The target is a DAGKc domain-containing protein, or possibly one domain of it, with the sequence: MRRVALIYNPASGQHSARRDAAVREIMAALEEAGVFAEAFETGAPGSAMALAERAVSLGFDTVLACGGDGTVHEAVQSLVGTDIALGVVPLGTANALAADLGLIAPPAKVAGMLLQAAPTRVAVGRIYFTDQSKNPASRYFVVAAGIGADALLMSRLDARLKRRLGYVLYLIEAIRIWATSSFPLFEAVLPANGNGGSRVVDVSQLLAVRVRSFGGALRRLAPGASLRNGSLSLLAFKTQSRLRYLMFLLAAVTGTHTFRREVELMETPSIECRARAGSREALFVEADGEVLGSLPVRLEVVPHSLTLLVPPGAQP

The starting design is a 65-residue minibinder with the sequence: GMTKAERLLAAAQEKYPEELKQMSFEDRMEFIIEDVLDPDEALTKDEYDELADLLFAAYFREAAA

Backbone model:
């Protein structure tokens, strides 16, 4: 790393001065090590993607996404397919990728770890969907992609700007969805594997997970989730029963073995998801927290597509 | 023995009780990592997840009181 662009949102949360100070500390540590560093401030949702694209065009060799998984997600969109390295600085509310990389540390320590990090080619997820303008589109994902109730919840929730009210609103909306949703089934179509033909599974929720730090107790269900994995690690929920969903949530909190019967674990290089014949219900789709649209979609893994700074001893 | 996450939360609550009460859950998490954790340490992902769980439980206990 010789010429580094730091992308961050100075206005994020109630502690903007803290974010500025953290970024200045990282830049100072990089400059002390002989690295040229320049900060790029985000202004609006989606602006991290444009700033990362600009950093590529300006000849930076490294982009540091200084935020949470959302900032990382946006930067990834512009860095896949380039030789530009992505580094993660955990300055956000959700830092699943940083946690998997062992980067949860004070800013100066993070800078030191990134200076010692090896550029590593990793595999990212890709989801193909139809955007709001009815055009074919795709997004890469490095944490997770989801279809069903989780995507619906995300479509109804604002950013976590109001901690006390935000948590209450999140819980109220989750309870409302649980109480009112039919948990509509959709078809997950897996490709043929070995001697079998393609497999169609009816599911009410699908999660494609790339990191092991996702979802609290759910992290124990996807031990194969990794950015080095050439296959999608899938959690498939097959029930439409509110009671079974409630029992699953309770089992997840208590860590009991029984919730494994409600969830099928699958590994596949790709999967297509589509509405069942005769279904009229829209099923929302999300990737790394971004609400994308609705079915039909296709998910795959794109091997060796992103250069990630991996600290010593980390296993992405 | 106490885990690293338990020690961090206890140290934060002892040293900064009034400051923590004025912070949101996410701000408390960020504060503990930036200002309470030893500058030369990093959390493993299991330690990070445990700290979040402990802080979440303490946050609700505080709200219930």

The site combines basic side chains, including target R18, R19, K109, R212 and R219, with nonpolar surfaces at the target's I104–P107 stretch and around its helical Y167. In the starting complex, the binder's third helix presents E30, E34 and D35 to target R18 and R19. The loop that follows runs along target I104, and the fourth helix reaches target N95, R219 and Y167. All structures and binding effects described here are computational predictions, with no experimental measurement behind them.

The first design, I33L/D40N/K45Q, scores far below the starting sequence. Originally, binder I33 in the third helix rests against target I104 and A105, while D40 in the loop grazes target K109. Binder K45, in the fourth helix, lies on target A99 near the similarly charged R212. Removing that positive charge might seem helpful, but the mutant has no reliable predicted pose, and the loss cannot be assigned to any one mutation.

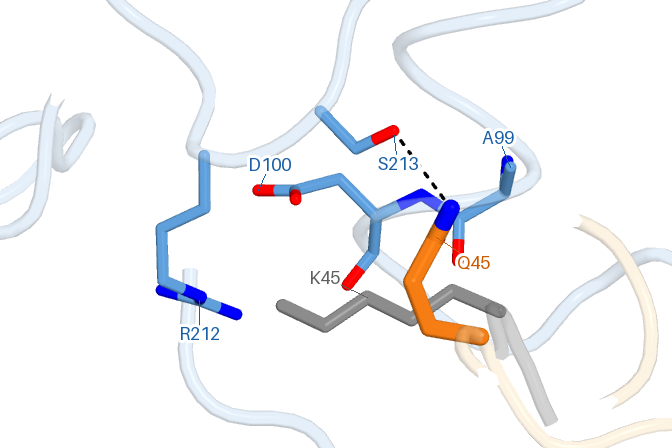
K45Q near target A99, D100, R212 and S213, with the old side chain in gray, the new one in orange and target residues in blue. Each close-up shows one of several predicted models, with close polar atoms joined by dashes; some don't hold up in repeat predictions, and the text doesn't count them.

D35E/K45Q also ranks worse than the start. Binder D35 forms a salt bridge from the third helix to target R18, and glutamate keeps the charge while placing it one carbon farther out. The binder's position again becomes uncertain. K45Q is common to both designs, which casts suspicion on it without isolating its effect.

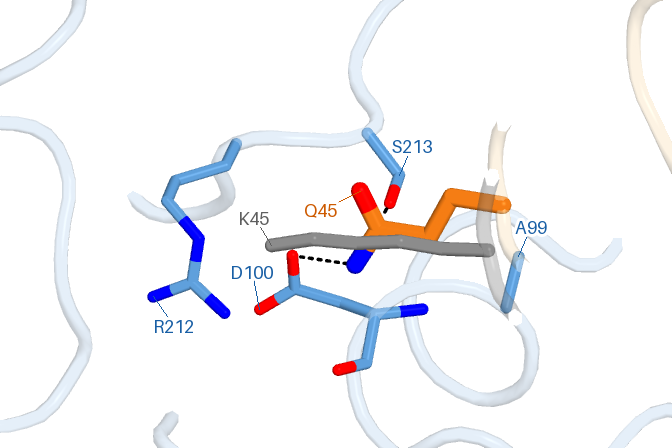
K45Q beside target A99, D100, R212 and S213.

With S24D/F31V/F56I, the binder is more likely to bind, by the model, and this becomes the best design so far. In the loop before the third helix, S24 only brushes target R163, whereas D24 lies against target R164, where a negative charge is plausibly welcome. Binder V31 touches target R18 as lightly as the phenylalanine did, and I56 in the fourth helix preserves the contact with target Y167. Elsewhere, binder E26 gains a hydrogen bond to target T93, I33 reaches target P106 and Y59 meets target L165, although E30 stops packing against target R18.

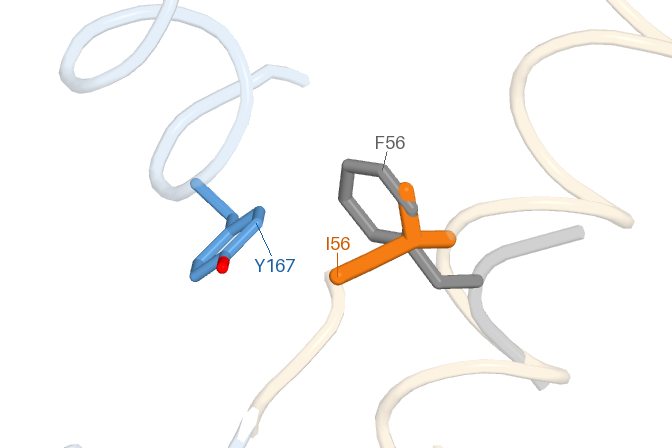
F56I next to target Y167.

Adding E34Q/L37M is computed to be favorable, and both mutations are carried forward. Binder Q34, in the third helix, still lies against target R18 and P107 but gives up the glutamate's salt bridge to R18, which is therefore dispensable in this combination. In the loop, the flexible M37 covers target P106 as leucine did, while binder I33 loses its contact there. These contacts do not readily explain the gain.

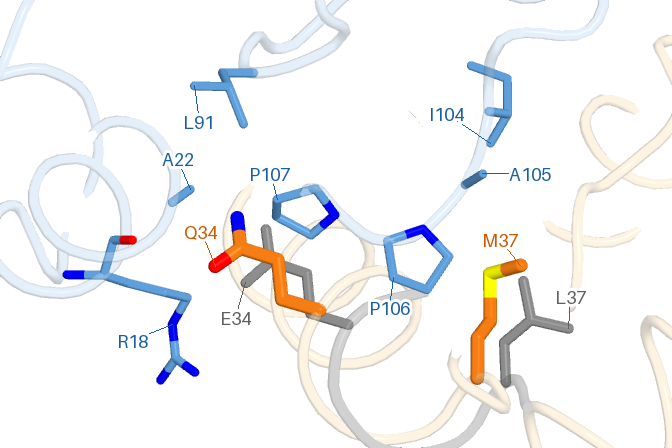
E34Q and L37M among target R18, I104, A105, P106 and P107.

E26D/F60L/A63L scores above that design and replaces it. The shorter D26, early in the third helix, stays on target T93 but lacks the salt bridge that E26 made with target R19. In the fourth helix, L60 only grazes target L171, which F60 covered more fully, and L63 makes a faint new contact with target V168. Binder Q34 also leaves target R18. The interface mostly sheds contacts, so the source of the improvement is unclear.

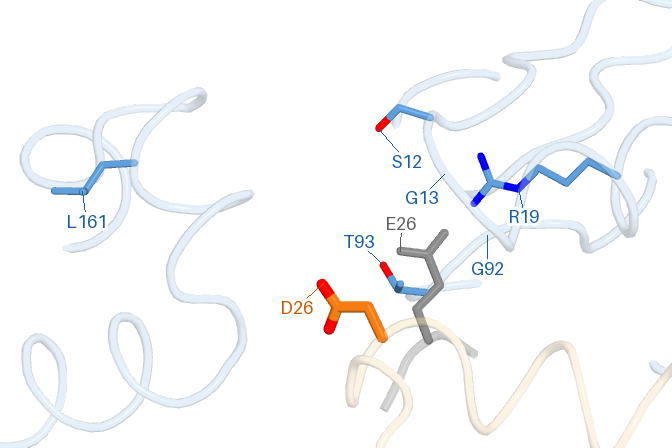
E26D near target S12, R19, G92 and T93.

The next design, A42W/K45D/I56Y, ranks far worse than the best design so far and cannot be placed with confidence. Binder A42 sits in the loop, just within reach of target G102, I104, A105 and K109, and tryptophan may be too large there. Aspartate reverses the charge of binder K45, which lay on target A99 and S213 near R212, and tyrosine enlarges the side chain facing target Y167. Any of these could be responsible.

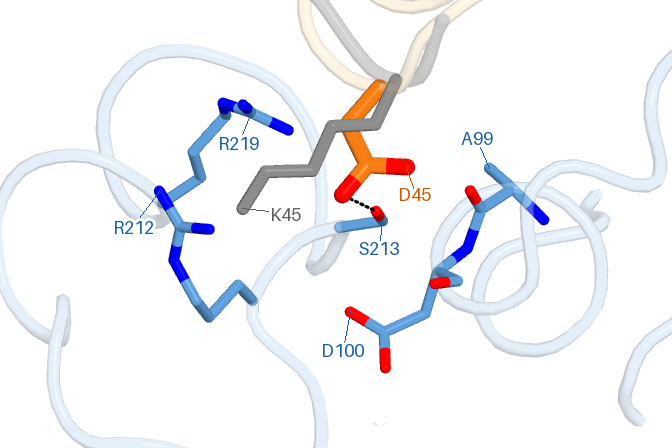
K45D with target A99, D100, R212, S213 and R219.

E30M/A42V/L43F is computed to be unfavorable. Binder M30 lies along target R18 and R19 but cannot form the glutamate's salt bridge to R19. In the loop, V42 settles against target A105, K109 and M113, and F43 retains both the backbone hydrogen bond and the packing that L43 had with target I104. Binder K21 and D26 gain hydrogen bonds to target R164 and T93, respectively. Binder K45 moves away from target R212, but R28 approaches the like-charged target R164. The added packing may not repay the lost salt bridge.

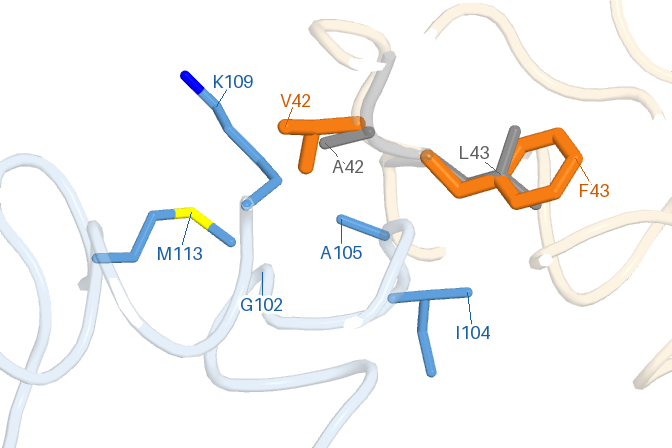
A42V and L43F beside target G102, I104, A105, K109 and M113.

For E41I/Y48I/D49Q, the score falls far below that of the best design so far, and no dependable pose emerges. Binder E41 is a loop residue with only light contacts, but the other two are well engaged from the fourth helix. Y48 hydrogen-bonds to target N95 and rests on A99 and I104, while D49 hydrogen-bonds to target S213 and pairs with R219. Isoleucine lacks the tyrosine's ring and hydroxyl, and glutamine lacks the aspartate's charge, so the helix may lose its anchorage.

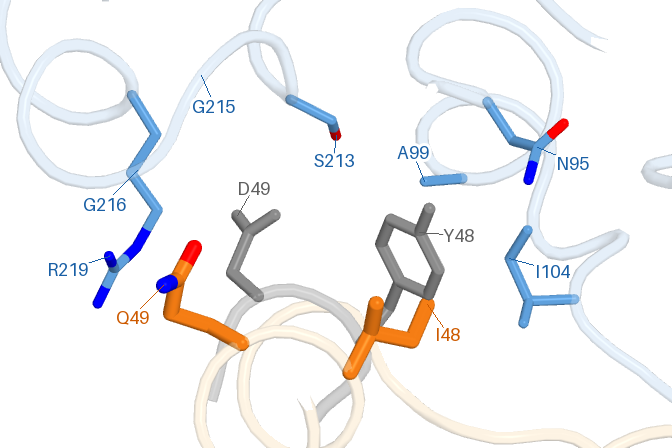
Y48I and D49Q near target N95, A99, I104, S213 and R219.

E30K/Y48Q/L63R leaves the binder much less likely to bind, by the model, again without a well-defined complex. Lysine puts a positive charge where binder E30 paired with target R19. Glutamine at position 48 can form hydrogen bonds but offers no ring to target A99 and I104, and arginine replaces a leucine at the edge of the nonpolar target V168. Each is a plausible liability.

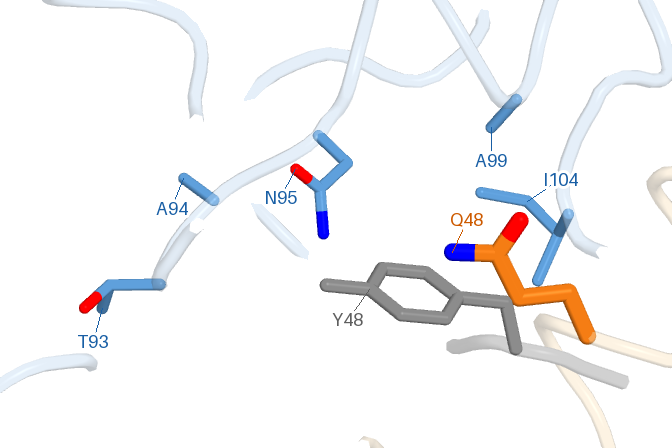
Y48Q near target T93, A94, N95, A99 and I104.

The single mutation A42M ranks about level with the best design so far and is not retained. Methionine turns the alanine's glancing contacts into packing against target G102, K109 and M113, while binder I33 loses target A105. This loop position evidently has room for a longer side chain, though filling it this way brings no clear benefit.

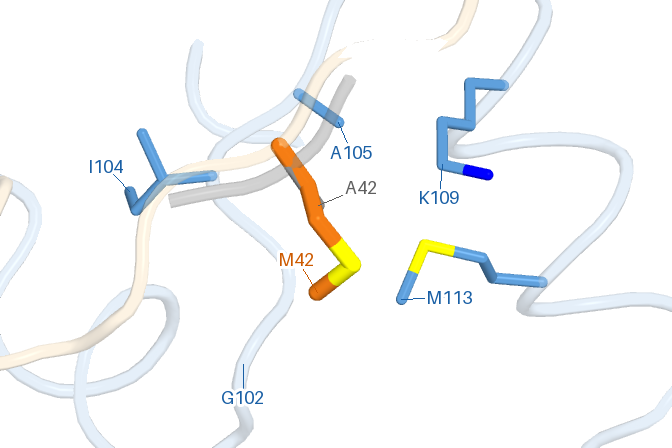
A42M with target G102, I104, A105, K109 and M113.

E30K/D35P/E41P is computed to be strongly unfavorable and yields no trustworthy pose. The mutations remove the salt bridges from binder E30 to target R19 and from D35 to target R18, as well as the acid near target K109. Proline may also distort the end of the third helix and restrict the loop, so charge and backbone effects cannot be separated.

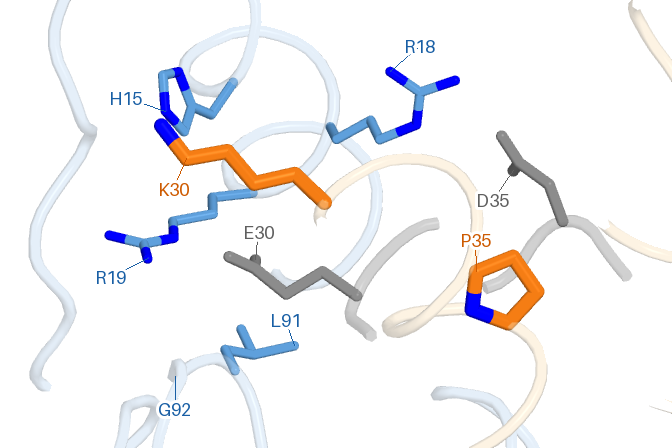
E30K and D35P, laid onto the earlier design's pose, near target H15, R18, R19 and L91.

On its own, P39W ranks worse. Tryptophan only skims target P106 and K109, just as the proline did, so its large ring finds little to cover. The contacts do not account for the decline, but proline may help hold the binder's loop in shape.

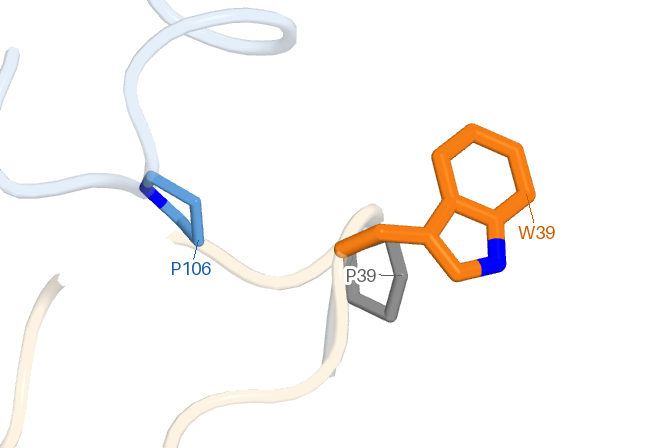
P39W near target P106.

F25L/D26V/D27E, at the start of the third helix, scores below the best design so far. Binder L25 keeps the phenylalanine's contact with target Y167, and V26 adds target H15 to the existing contact with T93. The longer E27 lies against target Q14 and H15 but loses the hydrogen bond that D27 made to H15. That loss, or the removal of an acid from a basic neighborhood, may outweigh the extra packing.

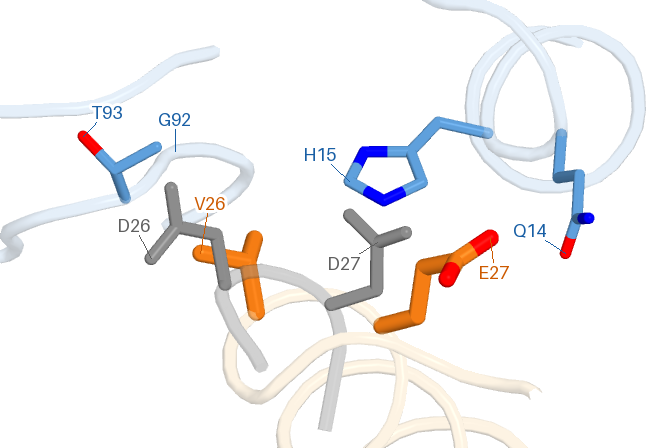
D26V and D27E beside target Q14, H15, G92 and T93.

Introduced alone, A42V ranks better and is carried forward. Valine packs against target A105, K109 and M113 where alanine made only marginal contact, although binder I33 loses target A105. Methionine also reached K109 and M113 without a gain, so the compact, branched shape and the contact with A105 may be what matters. The result also implicates E30M, L43F or both in the earlier decline of E30M/A42V/L43F.

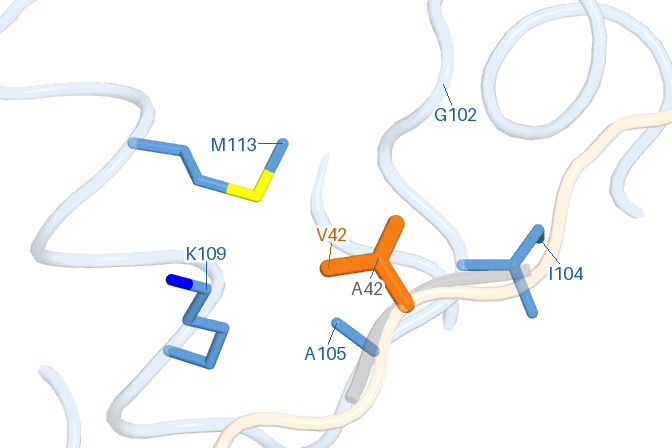
A42V against target G102, I104, A105, K109 and M113.

L43M leaves the score essentially unchanged, and leucine is kept. Methionine preserves the loop's backbone hydrogen bond and side-chain packing with target I104, and binder M37 gains a contact with target A105. Since the hydrogen bond involves only main-chain atoms, a nonpolar side chain of similar size can plausibly stand in.

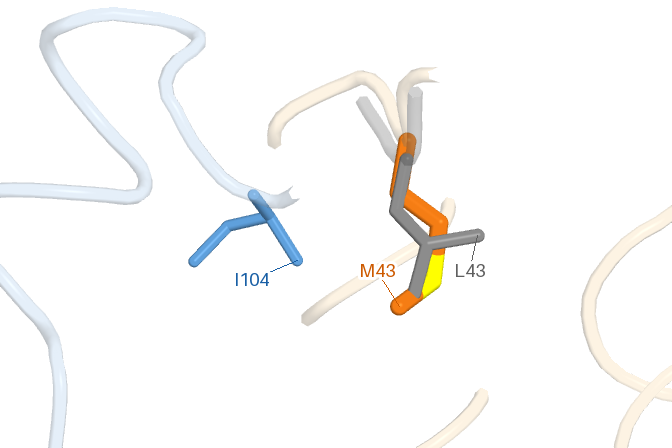
L43M beside target I104.

With E41I alone, the binder is less likely to bind, by the model. Both side chains barely reach target I104, A105 and P106, but isoleucine loses the glutamate's slight contact with target K109. The mutation may give up a weak electrostatic attraction while leaving a nonpolar group exposed on the loop.

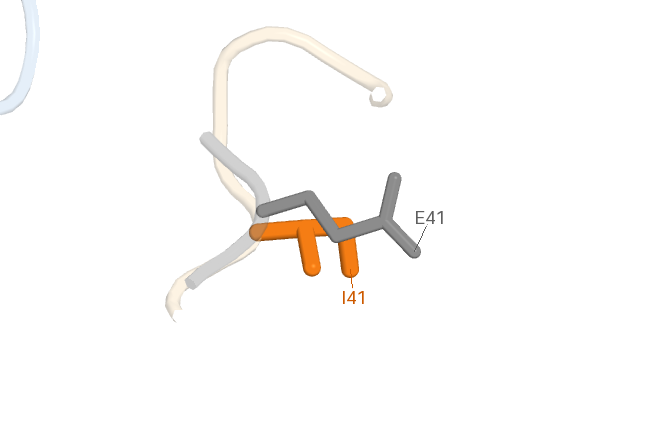
E41I, with no target residue close enough to be drawn.

E30D/E41P/Y59W scores far below the best design so far. Binder D30 keeps the salt bridge to target R19 but loses the glutamate's packing against R19 and L91, suggesting that length matters as well as charge. P41 rests on target P106, and W59 in the fourth helix retains target V168 but loses Y167. Binder M37 and K45 also stop packing against target P106 and R212, respectively. Binder D26 exchanges its backbone hydrogen bond to target T93 for another hydrogen bond to that residue, and I33 regains target A105, but these changes do not compensate.

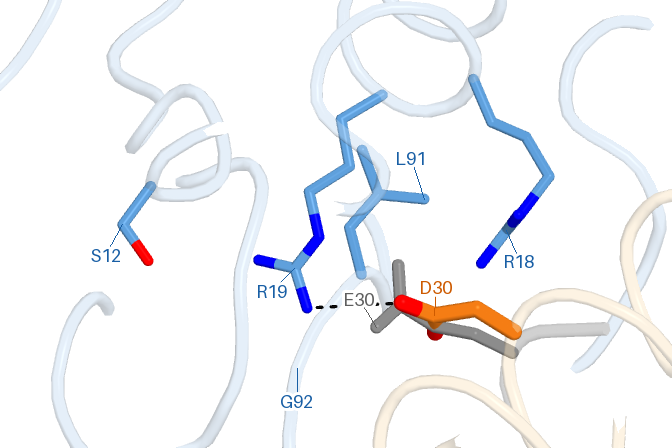
E30D near target S12, R18, R19, L91 and G92.

The best design overall carries S24D/E26D/F31V/E34Q/L37M/A42V/F56I/F60L/A63L. It ranks far better than the start and has a confidently predicted interface. Its sequence is: GMTKAERLLAAAQEKYPEELKQMDFDDRMEVIIQDVMDPDEVLTKDEYDELADLLIAAYLRELAA

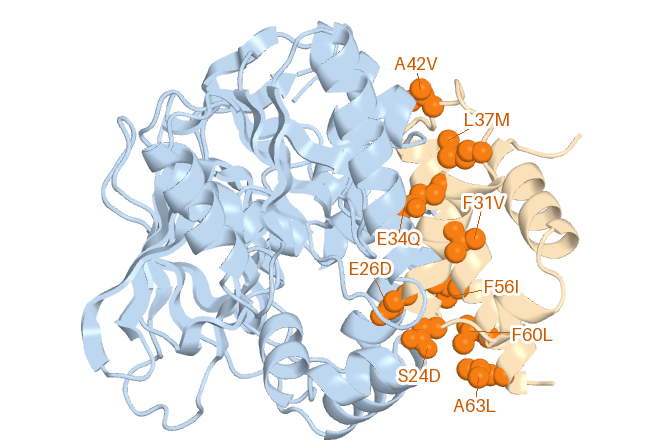
The final complex, with the target in pale blue, the binder in pale orange and side chains that differ from the start as orange spheres.

Against this target, the predictions favor acids facing the R18/R19 patch, with glutamate at binder position 30 and aspartate at 35, and with D26 and D27 against target T93 and H15. Along the target's I104–P106 stretch, they favor nonpolar binder residues: I33, M37, a compact valine at 42, and leucine or methionine at 43, whose backbone bonds to target I104. In the binder's fourth helix, Y48 supplies hydrogen bonding to target N95 and packing on A99 and I104, while K45 and D49 meet target R212 and R219. Binder F25, I56, Y59 and L63 cover the target's Y167/V168 surface with aromatic and aliphatic groups.

The clearest substitutions to avoid are tryptophan at binder position 39 and isoleucine at 41, each unfavorable alone despite lying at the margin of the interface. Every design that replaces binder E30, D35, K45 or Y48 also ranks worse, although those mutations always come with others, so the predictions favor keeping these residues without establishing their individual contributions.